Side-chain substitutions in a minibinder against a DUF4440 domain-containing protein

The starting design was an 84-residue helical minibinder that lay against a DUF4440 domain-containing protein from Rhodobacterales, touching it with its first and third helices. Every structure and every effect on binding described here came from calculation rather than experiment.

Target sequence: MTDTKDCAALQAREHARCAALMAGDAEALDPMLADDLVHIHLNGMADGKASYLAGVRDAYRFRGLSRGDLTIRSYGDFAVMTGPLSQQLEVLSTGQVMDVRAMTTQTWLRQSGEWVLNTCHSTPLQS

Starting binder sequence: MSEEDEEELQEKWLAIALPISMVIMQWGVPEGARLLRRYGRELRRVYRETPPGERDRRLREVKEDFRKKIKKVLDEAERERARR

Co-folded model of the target and the binder:
């Protein structure tokens, strides 16, 4: 029951989110996130929106970030997105660059006509 | 320790530890994991034992000591991975 317009909008929003992350642009990222965001990282640690944005500003930088094929199921103002994630994460405090391959599950809410990320959960793929 | 102190401690730990812990997990660096746990204990000790007016300086000292130690461990792990 996925609407073709919803799929295209969610694809575009996820690619914009990835671009903001690559740029380290927390101001551009902020309106793409729900106020009650929960972001669960590869190691099981969780961020809320403020902590996640602080990390983007000060803790890590992406040298590369790409998605594979995204599967999107929409249900009115709610959607589920799954798919692969590939990234090169730089730890800003110590300088290490980590190659990450993961599968993500993301939920999205449509608020005031725009899709915002509500939850992101990453599971690591074979290193 | 107050509930506010616990929240602040957790935030300070996460600010440096989150991406570091992901590297430790992915690369399998047990010495790094031990240092990370020690850092958490040292932060808690500062909150328990240091008056609030002196706390910022002590937290910066503990954080910089941890950063130096963990960087050495992670740099060595990175070099070992490059030689494989």

On the binder's first helix, Leu18 rested against target His41 and Met45, Pro19 against target Ala59, Tyr60 and Val91, and Met22 against target Leu42, Asn43 and Met98. The third helix followed the target's Ser93–Thr94 loop to Gln96 on the adjoining strand. Substitutions are always in the binder, and each variant was built from, and compared with, the running best.

The first variant was Trp27Asp + Asp75Asn. Both original residues met target Gln96, the tryptophan by packing and the aspartate through a hydrogen bond. Computed binding fell sharply, and the binder could not be placed reliably. Losing the broad indole surface, weakening the hydrogen bond, or both could have been responsible.

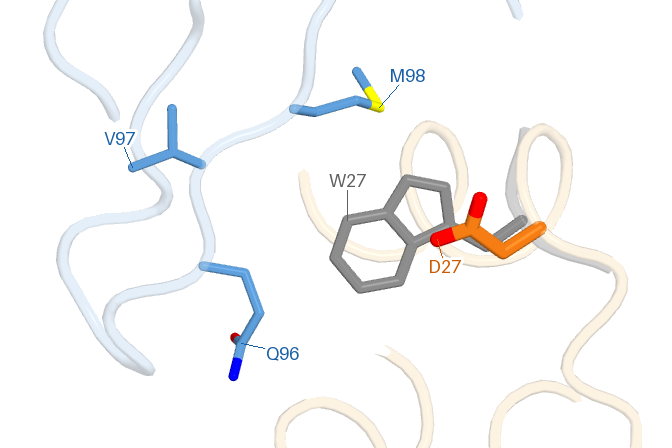
Trp27Asp is shown beside target Gln96, Val97 and Met98, with the old side chain gray, the new one orange and target residues blue. Dashes in these pictures mark polar contacts in a single prediction; only those that persist from model to model count as bonds in the text.

Leu43Ile altered a residue of the binder's second helix that had no steady contact with the target. The calculation disfavored it. Isoleucine stayed out of the interface too, but binder Trp13 and Ile16 lost target Met45 and Ser93, while binder Ala15 gained target Ala54. The branch near the backbone may have shifted the first helix indirectly.

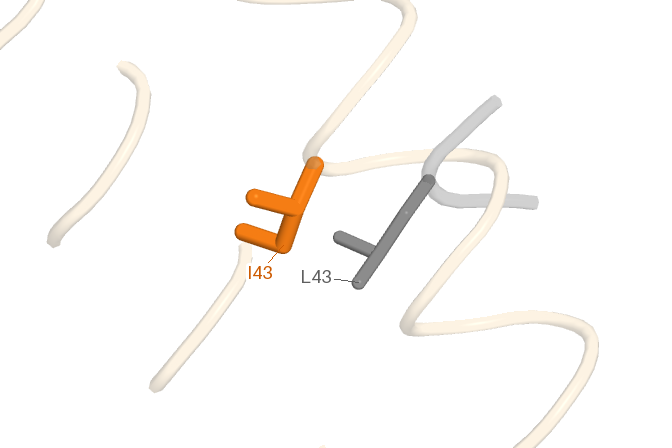
Leu43Ile is shown, with no target residue near enough to draw.

Glu3Ala removed a charge near the binder's amino terminus, clear of the target. Computed binding was essentially unchanged. Alanine made no lasting contact either, and the starting design remained the running best.

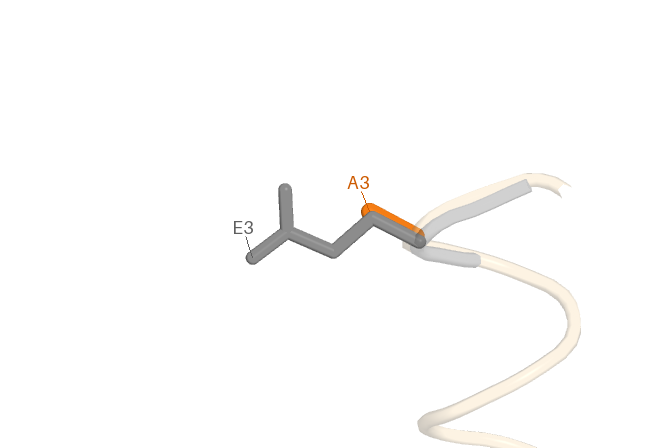
Glu3Ala is shown, with no target residue in range.

Gly40Met + Phe66Tyr changed the second and third helices at positions lacking stable target contacts. Computed binding went up, and this variant became the running best. Neither new residue engaged the target, although binder Glu11 now touched target Ala50 and binder Trp13 left target Met45. Methionine suits a helix better than glycine and may have steadied the fold, but the two substitutions were not tested separately.

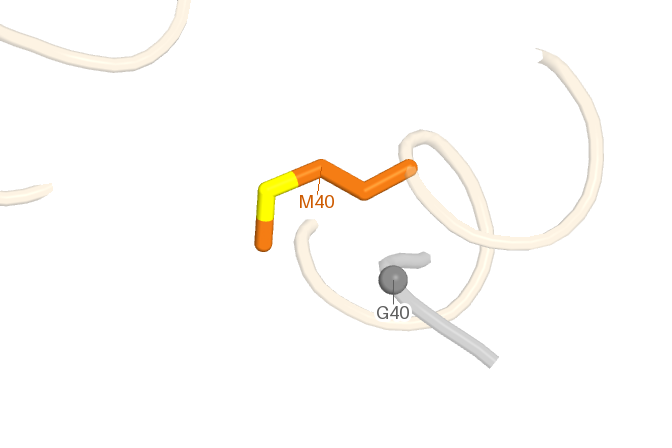
Gly40Met is shown, with no target residue close by.

Glu78Pro replaced a third-helix residue that only grazed target Gln96. It was strongly disfavored by the calculation, which found no dependable binding arrangement. Proline lacks a backbone amide hydrogen and probably distorted the helix just beyond binder Leu74 and Asp75, both partners of that glutamine.

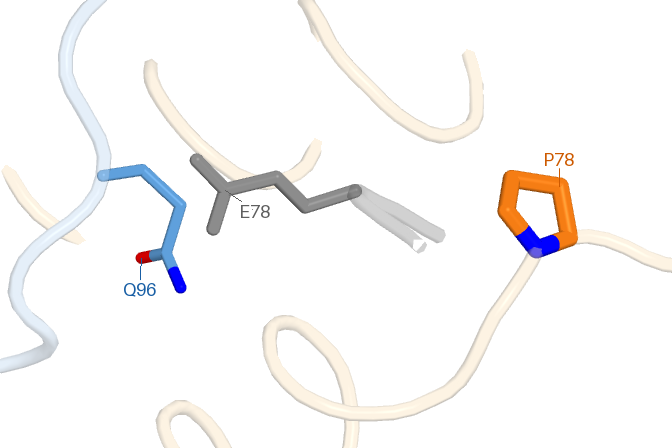
Glu78Pro is shown next to target Gln96.

In Glu11Gln, an amide replaced the carboxylate lying against target Ala50. Computed binding went down. Glutamine merely brushed target Ser51, and binder Ile16 lost target Ser93. Because the two side chains have similar shapes, the negative charge may have mattered, though the contacts revealed no charged partner.

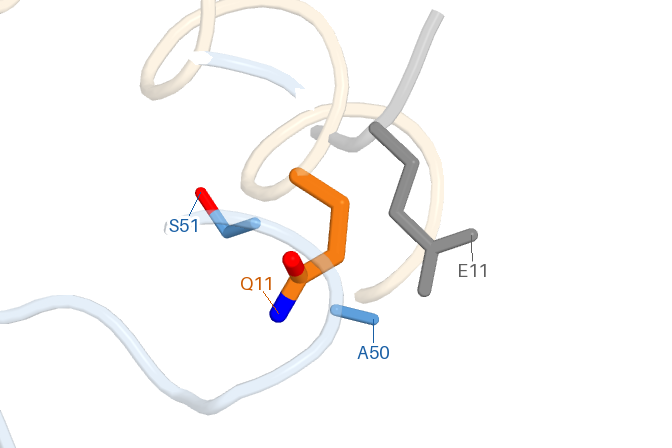
Glu11Gln is shown with target Ala50 and Ser51.

Ile16Leu + Val23Arg changed residues that touched target Ser93 and Met98, respectively. The result was a large drop in computed binding, with no trustworthy placement of the binder. A long, charged arginine would plausibly fit poorly where valine had met a nonpolar methionine, but the leucine could also have contributed.

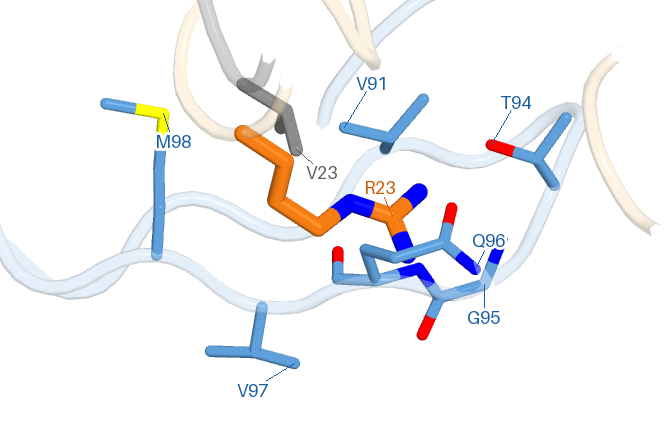
Val23Arg is shown among target Val91, Thr94, Gln96 and Met98.

Next came Ala15Arg + Lys71Trp. The alanine lay just within reach of target Ala59, while the lysine leaned on target Thr94 and hydrogen-bonded to its backbone. The calculation heavily disfavored the pair and left the complex uncertain. Arginine may have crowded the target helix, and tryptophan was unlikely to reproduce the bond made by lysine's flexible tip.

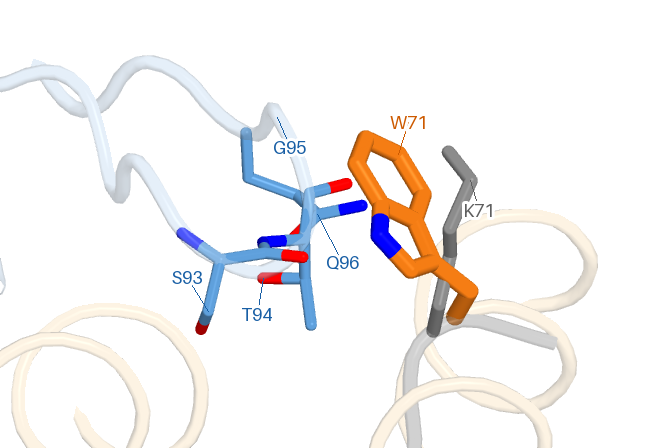
Lys71Trp is shown alongside target residues Ser93 to Gln96.

Met25Tyr + Glu61Ala combined a position touching target Leu42 and Asn43 with one away from the interface. The calculation favored this variant, making it the running best. Tyrosine lay against target Asn43, and binder Met22 exchanged that residue for target His41. The flat ring may have covered the loop well, although an indirect benefit from Ala61, which still had no steady target contact, could not be excluded.

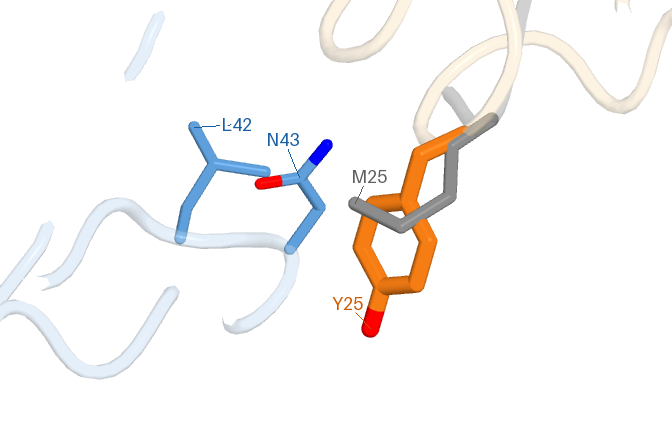
Met25Tyr is shown with target Leu42 and Asn43.

Glu11His + Val23Trp put rings at positions that had contacted target Ala50 and Met98, respectively. Computed binding dropped steeply, and no reliable complex emerged. Tryptophan, like arginine before it, may have been too large for position 23, but this variant also gave up Glu11, whose replacement alone had already been disfavored.

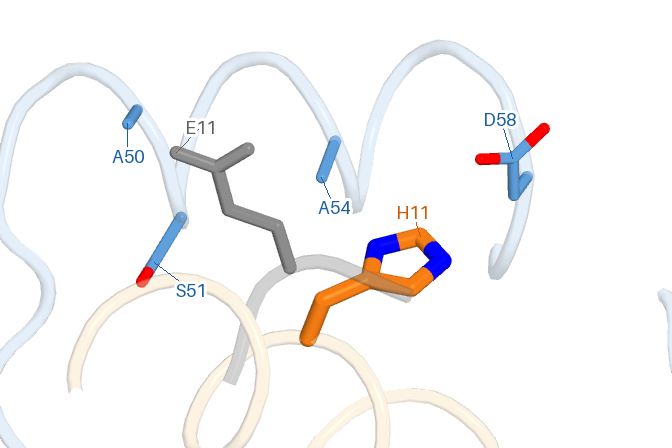
Glu11His is shown near target Ala50, Ser51, Ala54 and Asp58.

Gln26Met replaced a residue that both lay against target Met98 and hydrogen-bonded to the backbone of target Asp99. This single substitution sent computed binding far down and left the binder's position in doubt. Methionine offers similar length without the amide, suggesting that the bond to the target strand helped anchor the first helix.

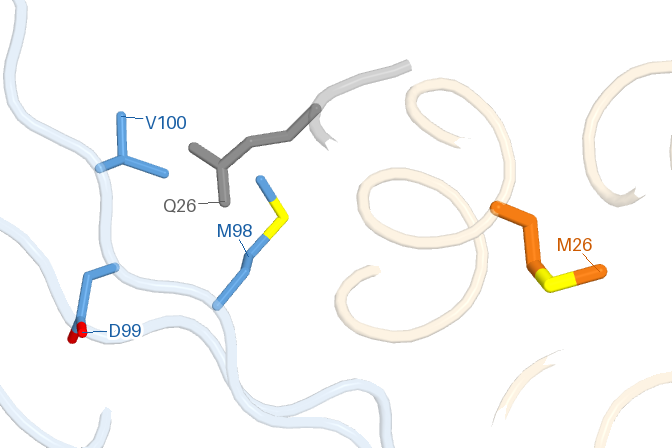
Gln26Met is shown beside target Met98, Asp99 and Val100.

Ile20Val + Asp75Glu shortened a residue that skimmed target Val91, Ser93 and Thr94, and lengthened one hydrogen-bonded to target Gln96. Together they were strongly disfavored. Valine kept the light contacts and binder Ala15 reached target Ser51, but glutamate only grazed target Gln96, and binder Arg67 and Lys71 lost their backbone hydrogen bonds. The longer acid may have put the third helix out of register, although its effect was not isolated.

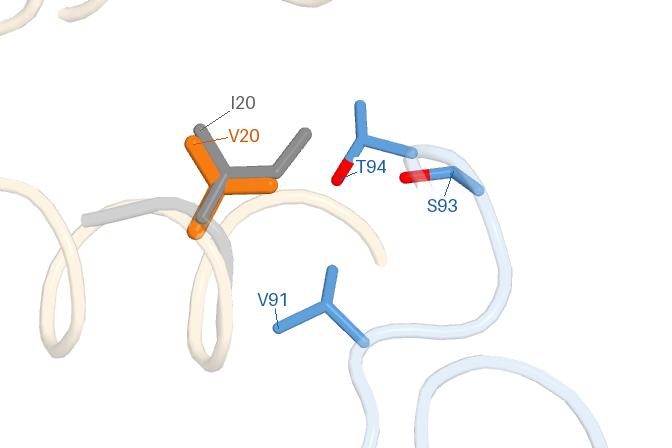
Ile20Val is shown with target Val91, Ser93 and Thr94.

In Glu11Trp + Ile70Tyr, the original residues touched target Ala50 and, faintly, target Thr94. Computed binding fell a long way, with no convincing pose. Either aromatic ring might have obstructed close approach, and the charge at position 11 was again gone.

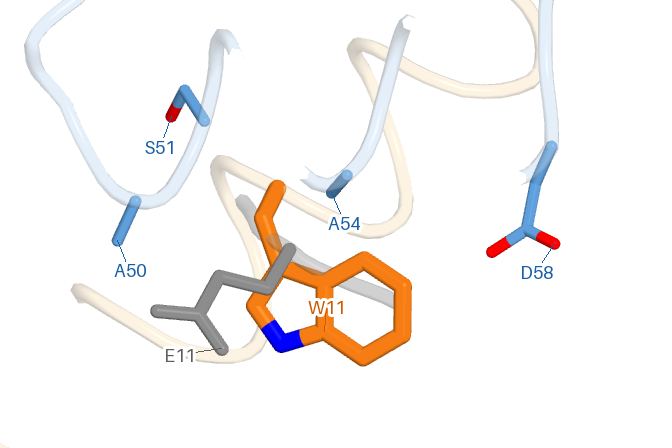
Glu11Trp is shown near target Ala50, Ser51, Ala54 and Asp58.

Arg67His changed the residue that rested on target Ser93 and hydrogen-bonded to its backbone. The variant was disfavored by the calculation. Yet histidine preserved both interactions, and binder Glu78 gained a hydrogen bond to target Gln96, so the contacts did not explain the decline.

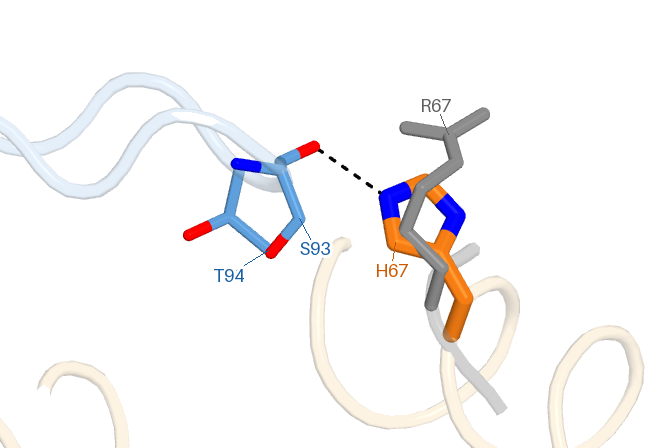
Arg67His is shown with target Ser93 and Thr94.

Ser21Lys + Tyr25Leu altered neighbors of target Asn43, the serine having formed a hydrogen bond and the tyrosine a packing contact. Computed binding went down sharply, and the binder found no well-defined placement. Lysine was probably too long to stand in for serine, though losing the ring may also have mattered.

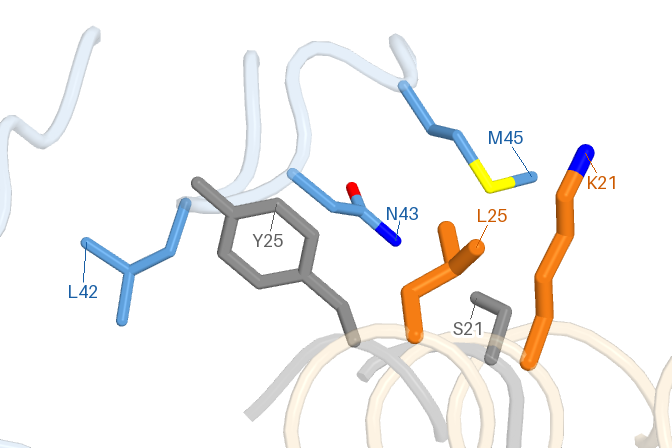
Ser21Lys and Tyr25Leu are shown against target Leu42, Asn43 and Met45.

Glu11Gly + Met22Glu replaced one residue touching target Ala50 and another nestled among target His41, Leu42 and Met98. The calculation disfavored this variant by a wide margin. Glycine lost its target contact, whereas Glu22 kept the methionine's neighbors and added a hydrogen bond to the backbone of target Asn43. Binder Trp13 and Trp27 also gained target Met45 and Met98. The cost of burying a charge in largely nonpolar surroundings, or of putting glycine in a helix, may have outweighed these additions.

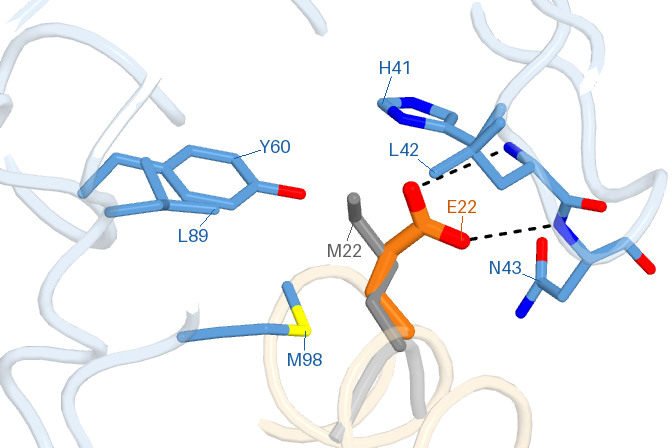
Met22Glu is shown among target His41, Leu42, Asn43, Tyr60, Leu89 and Met98.

Gln26Arg + Lys71Glu changed residues hydrogen-bonded to the backbone of target Asp99 and Thr94, respectively. A large loss of computed binding followed, and the arrangement of the complex was uncertain. Arginine may not have matched glutamine's geometry, and a charged glutamate cannot donate a hydrogen bond as lysine does.

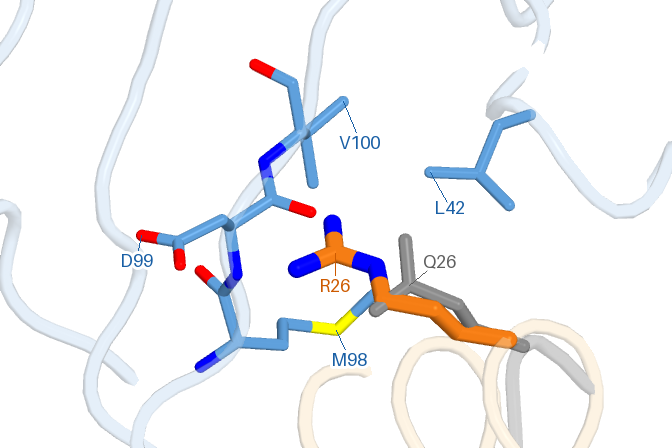
Gln26Arg is shown with target Leu42, Met98, Asp99 and Val100.

Ala15Val enlarged a residue that had been only lightly touching target Ala54 and Ala59. Computed binding rose, and the variant became the running best. Valine settled against target Ala54, although binder Met22 lost target His41. The added methyl groups probably filled a small gap beside the target helix, where the much longer arginine might not have fitted.

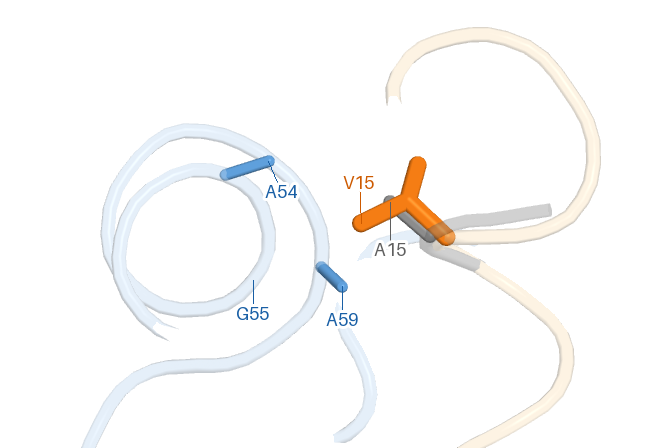
Ala15Val is shown facing target Ala54, Gly55 and Ala59.

Leu18Met + Pro19Val replaced the leucine against target His41 and Met45 and the proline against target Ala59, Tyr60 and Val91. Computed binding went down greatly. Methionine traded target His41 for Asp47, and valine lost target Ala59. Binder Tyr25 left target Leu42 and binder Arg67 lost its hydrogen bond, though binder Glu78 gained one to target Gln96. The original shapes, perhaps including a bend at the proline, seemed to seat the helix better.

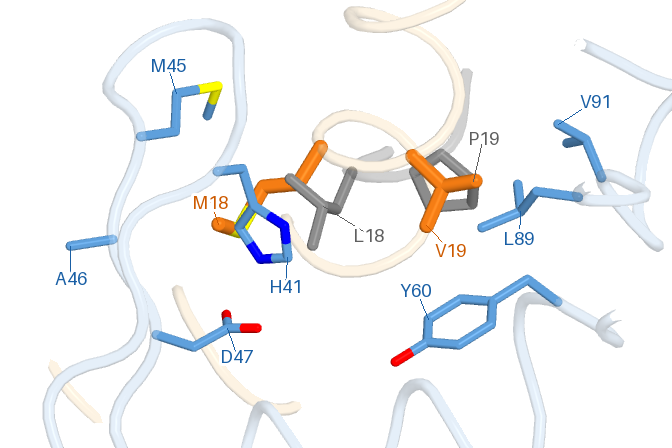
Leu18Met and Pro19Val are shown with target His41, Met45, Asp47, Tyr60 and Val91.

The best design overall carried Ala15Val + Met25Tyr + Gly40Met + Glu61Ala + Phe66Tyr. Its computed binding was far above that of the starting design, and its interface was predicted with confidence.

Final binder sequence: MSEEDEEELQEKWLVIALPISMVIYQWGVPEGARLLRRYMRELRRVYRETPPGERDRRLRAVKEDYRKKIKKVLDEAERERARR

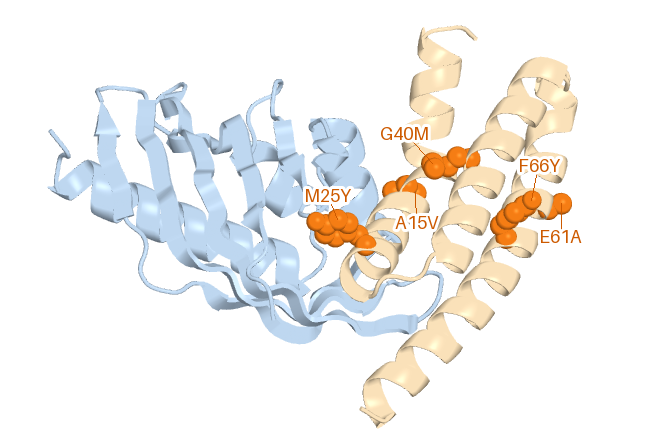
The final complex is shown with the target pale blue, the binder pale orange and the side chains that differ from the start as orange spheres.

For this target, the predictions favored a closely fitted, mostly nonpolar first helix: a small branched residue at binder position 15 against target Ala54, Leu18 against target His41 and Met45, Pro19 against target Tyr60 and Val91, and Met22 and a compact Val23 against target Met98. Aromatic Tyr25 and Trp27 covered the target's Leu42–Asn43 loop and Gln96. Around these, the favored design kept polar side chains of the proper reach: binder Ser21 for target Asn43, Gln26 for the backbone of target Asp99, Arg67 and Lys71 for the backbone of target Ser93 and Thr94, and Asp75 for target Gln96, with Glu11 beside target Ala50.

The predictions argued most directly against replacing binder Glu11, Gln26 or Arg67, putting proline late in the third helix, or swapping Leu43 for isoleucine behind the interface. With less certainty, because the substitutions came in pairs, they also disfavored charge at position 22, bulk at position 23, and departures from the binder's Leu18–Pro19 pair, Ser21, Lys71 or Asp75.